# Reading a nanobody interface with a TonB C-terminal domain

Our target, from a TonB C-terminal domain-containing protein of Gammaproteobacteria: MDNYLSRLHRHLSEHFKYPRRAKRRNIEGTPVVEFELDRNGKLISSNLSGSSDERLLDEAALAFIKESEPMPPVPDSMKGDRFSYTIPIRYELK

Our starting nanobody: QVQLQESGGGLVQAGGSLRLSCAASEHTSSFSALGWFRQAPGKEREFVAAIFVRFDATYYADSVKGRFTISRDNAKRTQYLQMSSLKPEDTAVYYCAAKRRAATLYTEENYDYWGQGTQVTVSS

In silico complex, binder last:
Amino acid sequence: MDNYLSRLHRHLSEHFKYPRRAKRRNIEGTPVVEFELDRNGKLISSNLSGSSDERLLDEAALAFIKESEPMPPVPDSMKGDRFSYTIPIRYELK
Amino acid sequence: QVQLQESGGGLVQAGGSLRLSCAASEHTSSFSALGWFRQAPGKEREFVAAIFVRFDATYYADSVKGRFTISRDNAKRTQYLQMSSLKPEDTAVYYCAAKRRAATLYTEENYDYWGQGTQVTVSS
Repeated sequence: MDNYLSRLHRHLSEHFKYPRRAKRRNIEGTPVVEFELDRNGKLISSNLSGSSDERLLDEAALAFIKESEPMPPVPDSMKGDRFSYTIPIRYELK
Repeated sequence: QVQLQESGGGLVQAGGSLRLSCAASEHTSSFSALGWFRQAPGKEREFVAAIFVRFDATYYADSVKGRFTISRDNAKRTQYLQMSSLKPEDTAVYYCAAKRRAATLYTEENYDYWGQGTQVTVSS
């Protein structure tokens, strides 16, 4: 059960924050971020692959990924030197 | 005070299906993760399924992969466990759980809130 993707999701959950302005205004959405890591968990690139139609949340999602750096290091059992992920980020209140 | 209550347990023949529900006193979005555990007589409670709420990322024990599906409905404050292809060894009391802390999903000590359990009995 303790594979890298689960460790990555756990790490991101620890860093997740709902933007105060969005929470106060009851703004919800699910931006989708695509990002790439090196073996040390360093962010190589990130981009918004799916908009929530709420600029505030789209910007928050990109910032959240960048601010979560460094990610957990990728284990030797996973081959390669670039690792891509596409992750929806659910901003829900109700 | 967070309250969780399971429902939907019962007696079912092997190969059958059953859907468990877990009603919560809060929206599921208030938790970082939701989970299901089970305990057969004379055994320790074991992990069944979990979801990281923020990412809709689901995880399953090897013994139930492909047969069970965890899901949630935030508006209804409910999480679900859809069980299919049931086997006698799935017989257990099933507990729903929730937690706010980001921590390992399969470890019961990491879950702060628990239901009282619902019995599932699978006959051959």

The site spans the target's first helix, including S6, H9, R10, S13 and E14, and a strand and tail running from I87 to K94. The nanobody's CDR2 reaches both, while CDR3 lies by the helix and CDR1 by the tail. Numbering is sequential along each chain, without an antibody scheme.

The structures and binding outcomes we will discuss are computer predictions, not measurements. Each mutation is made in the nanobody, on the best design so far, and judged against that design.

## 1. T104I

We begin in CDR3 with T104I, which is expected to reduce affinity sharply. Threonine hydrogen-bonds to the target's R10. Isoleucine has no polar group to offer that arginine, and the mutant finds no reliable binding position.

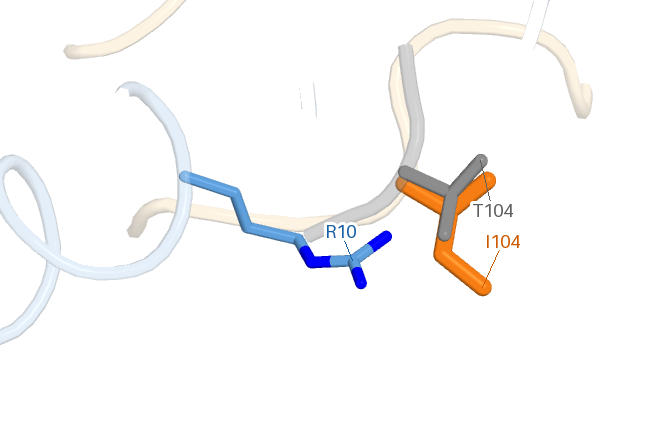
T104I beside target R10, laid onto the earlier design's pose, with the old side chain gray, the new one orange and target residues blue. Throughout, dashed lines are the polar contacts of just the one model drawn; the text follows the consensus of the predictions, so the two can differ.

## 2. Y59N

For Y59N, in CDR2, we expect reduced affinity. Tyrosine rests against the target's M1 and S6 and hydrogen-bonds to H9. Asparagine, probably too short, only grazes S6. A new hydrogen bond from nanobody N74 to target E92 does not compensate.

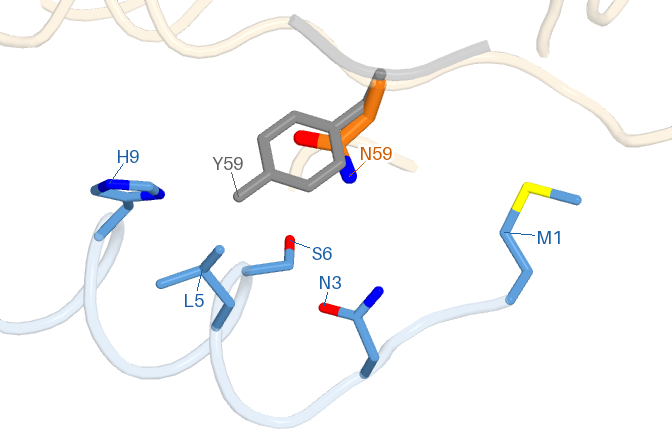
Y59N with target M1, S6 and H9.

## 3. R54Q

A large drop in affinity is expected from R54Q. This CDR2 arginine lies against the target's F16, and its backbone hydrogen-bonds to that of target R90. Glutamine could make the same backbone bond, yet no convincing complex emerges, suggesting that the arginine side chain itself matters.

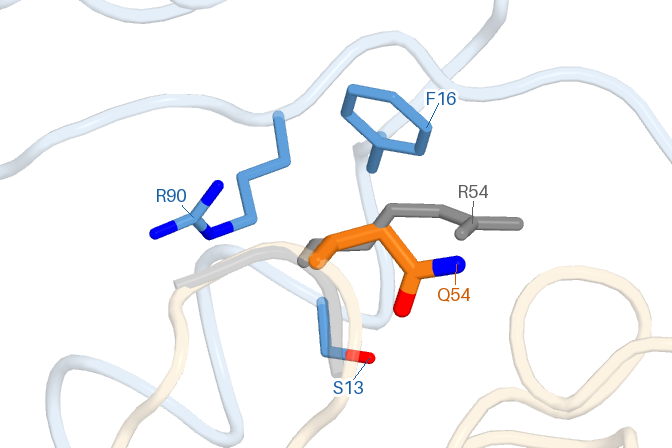
R54Q with target S13, F16 and R90.

## 4. Y59P

Y59P is expected to reduce affinity severely. Proline keeps only a faint touch on target S6 and may distort the backbone. The N74 bond to target E92 reappears, but CDR3 loosens: A102 leaves target S13, and T104 loses its bond to R10.

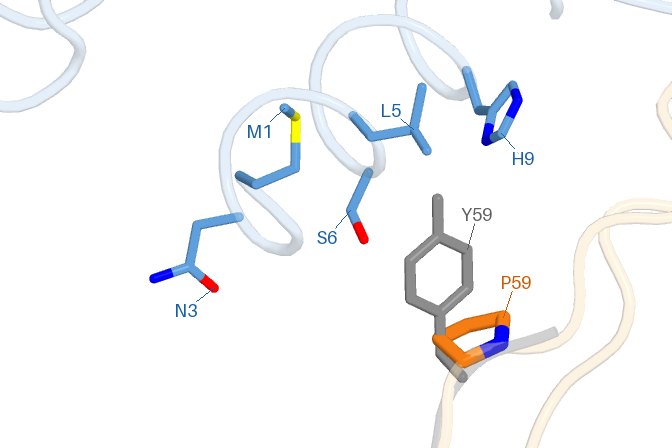
Y59P with target M1, S6 and H9.

## 5. D56Y

With D56Y, expected affinity falls steeply. The CDR2 aspartate forms a salt bridge with the target's R90. Tyrosine touches P88 and R90 and hydrogen-bonds to the latter, while framework F47 loses target M1. Extra surface apparently cannot replace the charge pair.

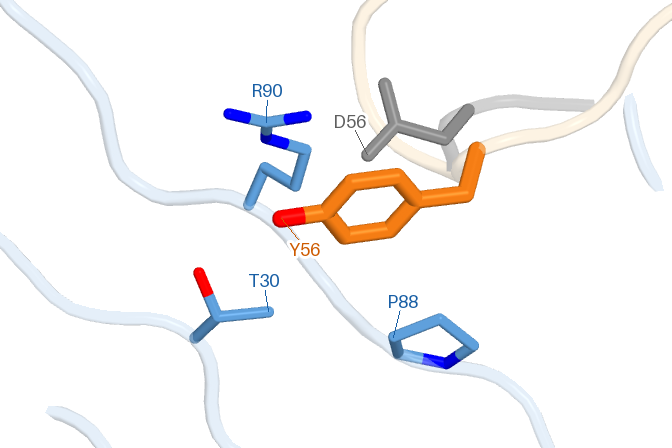
D56Y with target T30, P88 and R90.

## 6. S29G

Over in CDR1, S29G is expected to reduce affinity greatly. Serine sits against target E92 and hydrogen-bonds to the backbone of L93. With glycine, the nanobody has no dependable placement, perhaps because the loop both loses its hydroxyl and becomes more flexible.

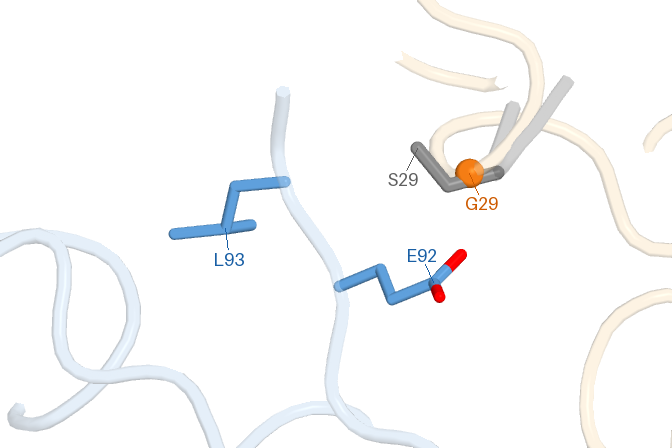
S29G with target E92 and L93.

## 7. T104W

T104W is expected to cut affinity heavily. Tryptophan leans against the target's R7 and R10, but threonine's hydrogen bond is gone. As with isoleucine, a larger, more hydrophobic side chain seems ill suited to this charged surface.

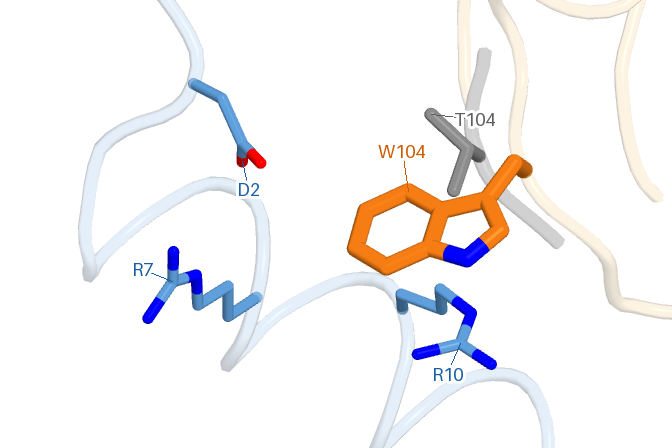
T104W with target D2, R7 and R10.

## 8. L105I

Next door, L105I is expected to enhance affinity. Neither side chain holds a lasting contact with the target, and the mutant even loses the contact of F47 with target M1 and the bond from T104 to target R10. The contacts do not explain this gain, though a change in CDR3's shape might. We carry L105I forward.

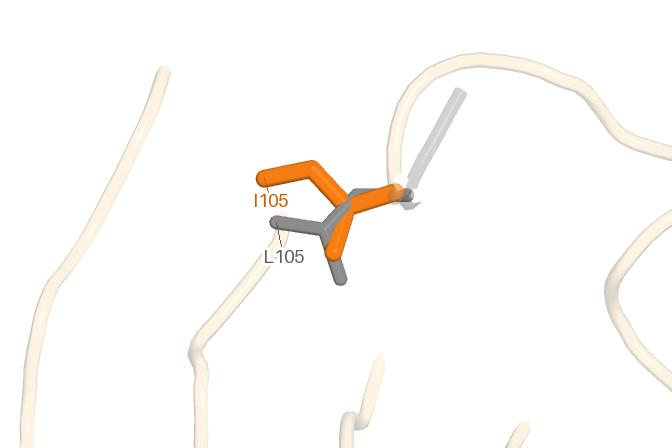
L105I, with no target residue close enough to draw.

## 9. T104D

Enhanced affinity is expected for T104D. By now threonine only brushes target R10. Aspartate is small and polar and may suit that positive neighbor, although no salt bridge appears and it lies near the target's negative D2. Elsewhere, Y59 gains a hydrogen bond to the backbone of target L5, and N74 stops resting against K94. The cause is uncertain, but the best design so far becomes L105I/T104D.

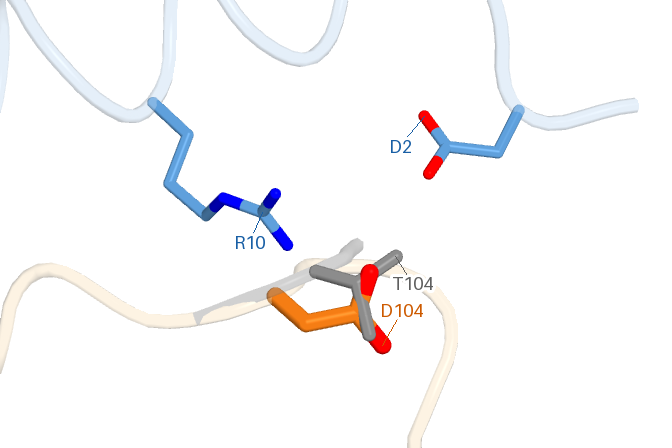
T104D with target D2 and R10.

## 10. R54P

R54P is expected to reduce affinity drastically, and no credible binding arrangement is found. Proline lacks both a backbone NH and arginine's reach toward target F16. Since glutamine also fares badly, losing the long, charged side chain is the likelier common cause.

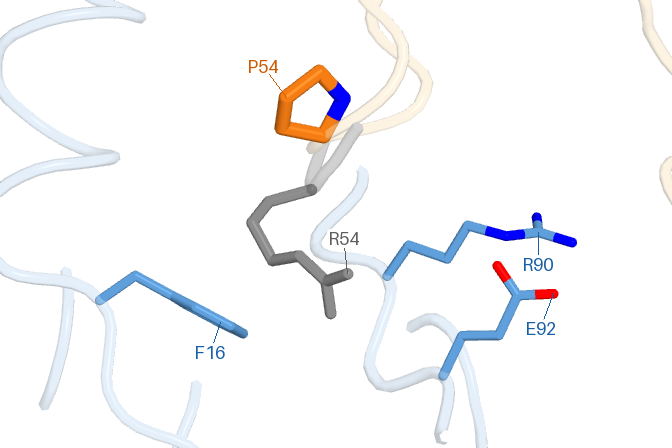
R54P with target F16, R90 and E92.

## 11. Y59D

We expect Y59D to reduce affinity. At this stage, tyrosine hydrogen-bonds to target H9 and to the backbone of L5 and S6. Aspartate merely skims M1, N3 and S6, again suggesting too little reach, and a new bond from nanobody Y106 to S6 does not make up the loss.

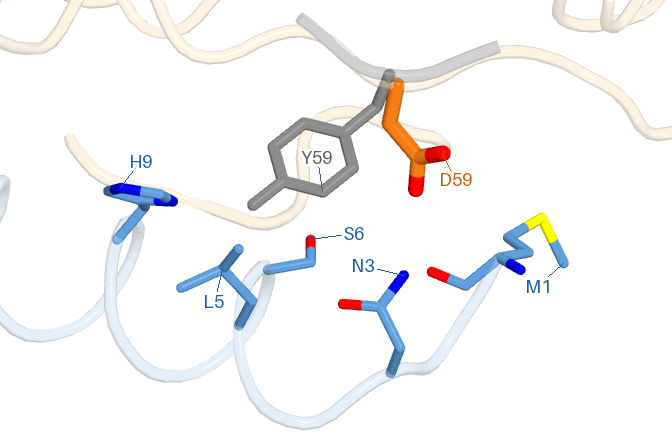
Y59D with target M1, N3, L5, S6 and H9.

## 12. F55Y

F55Y brings a sharp reduction in expected affinity. This CDR2 phenylalanine nestles among the target's H9, L12, S13, F64, I87 and I89. Tyrosine adds only a hydroxyl, yet the complex no longer settles into a clear arrangement. The largely hydrophobic pocket probably has no room or partner for that group.

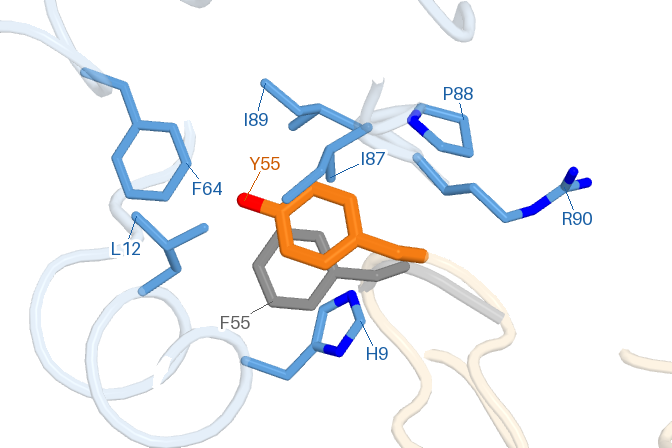
F55Y laid onto the earlier design's pose, with target H9, L12, F64, I87 and I89.

## 13. F55I

F55I is expected to reduce affinity dramatically. Isoleucine retains only target H9 and I87 from that pocket. Nanobody F52 picks up target S13 and R54 bonds to the backbone of E92, while Y59 loses its backbone bond to S6. Being hydrophobic is apparently not enough: the side chain must also fill the space.

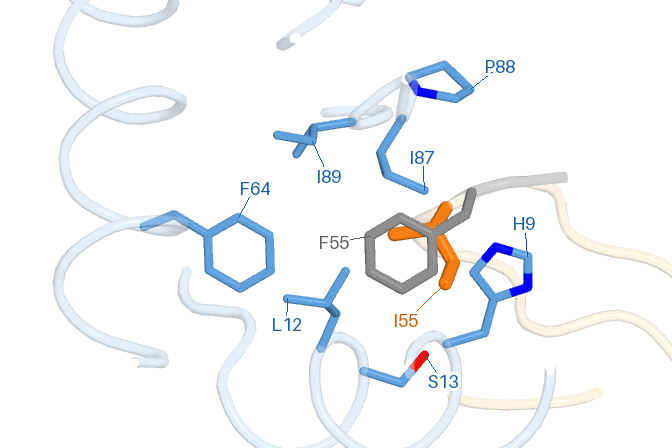
F55I with target H9, L12, F64, I87 and I89.

## 14. A102V

Back in CDR3, A102V is expected to leave affinity about the same. Alanine touches target S13 and E14, and valine adds R10. The extra bulk fits without evident benefit, so we keep alanine.

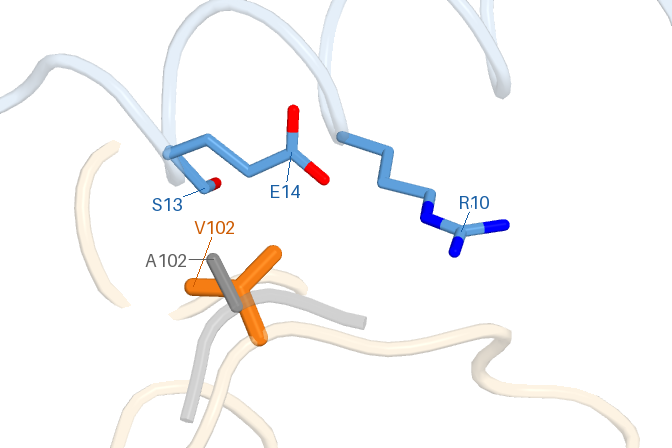
A102V with target R10, S13 and E14.

## 15. Y59Q

Little change in affinity is expected from Y59Q. Glutamine gives up tyrosine's hydrogen bonds but stays against target S6 and bonds to N3. Nanobody F52 and Y106 also engage S6. Its extra length over asparagine and aspartate may be what lets it hold on to the target. With no clear gain, tyrosine stays.

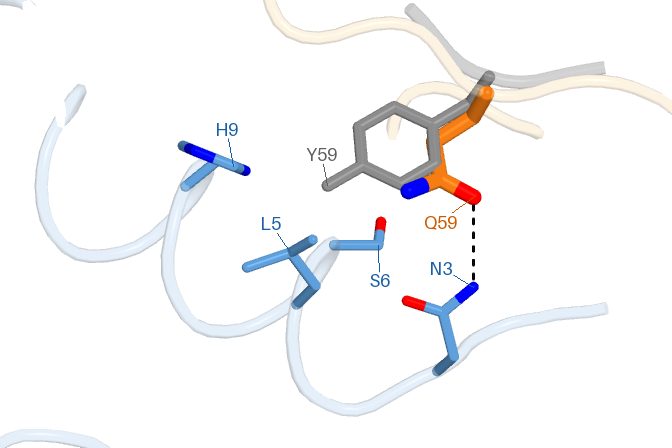
Y59Q with target N3, L5, S6 and H9.

## 16. A103G

A103G is expected to enhance affinity. The CDR3 alanine only just reaches target R10, whereas glycine makes a hydrogen bond through its backbone to E14. Meanwhile, target S13 trades its contact with A102 for one with F52. Glycine's freedom probably lets the loop turn toward E14, and we keep the mutation.

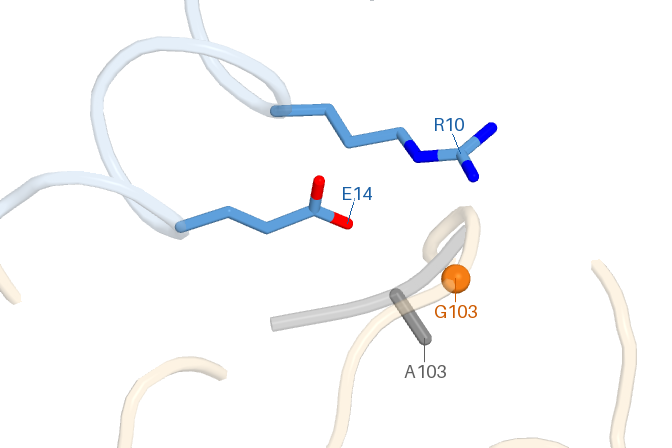
A103G with target R10 and E14.

## What this target wants

The best design overall is A103G/T104D/L105I, expected to bind far more strongly than the starting nanobody. Its interface is confidently modelled, with D104 now resting against target R10.

The final sequence: QVQLQESGGGLVQAGGSLRLSCAASEHTSSFSALGWFRQAPGKEREFVAAIFVRFDATYYADSVKGRFTISRDNAKRTQYLQMSSLKPEDTAVYYCAAKRRAGDIYTEENYDYWGQGTQVTVSS

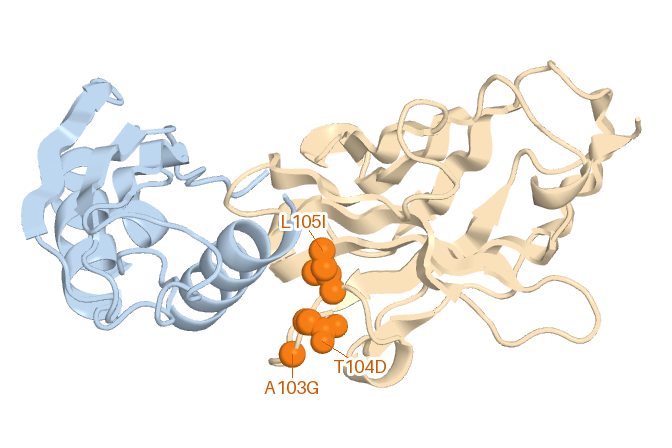
The final complex, with the target pale blue, the nanobody pale orange and side chains that differ from the start shown as orange spheres.

The predictions favor preserving the core of CDR2: phenylalanine at 55 to fill the pocket between helix and strand, arginine at 54 against target F16, and aspartate at 56 to pair with target R90. Position 59 does best with a long side chain that can hydrogen-bond, either tyrosine or glutamine. In CDR1, serine at 29 holds the target's tail. The nanobody's H27, F52, A57, R72 and N74 also contribute contacts, but remain untested.

The predicted gains all come from CDR3: glycine at 103 for a backbone bond to target E14, a small acidic residue at 104 near target R10, and isoleucine at 105, whose benefit seems indirect. Position 102 accepts alanine or valine.

The predictions argue against hydrophobic bulk at 104, short side chains or proline at 59, glutamine or proline at 54, tyrosine at 56 and glycine at 29. At 55, even a close relative of phenylalanine is expected to cost a great deal of affinity.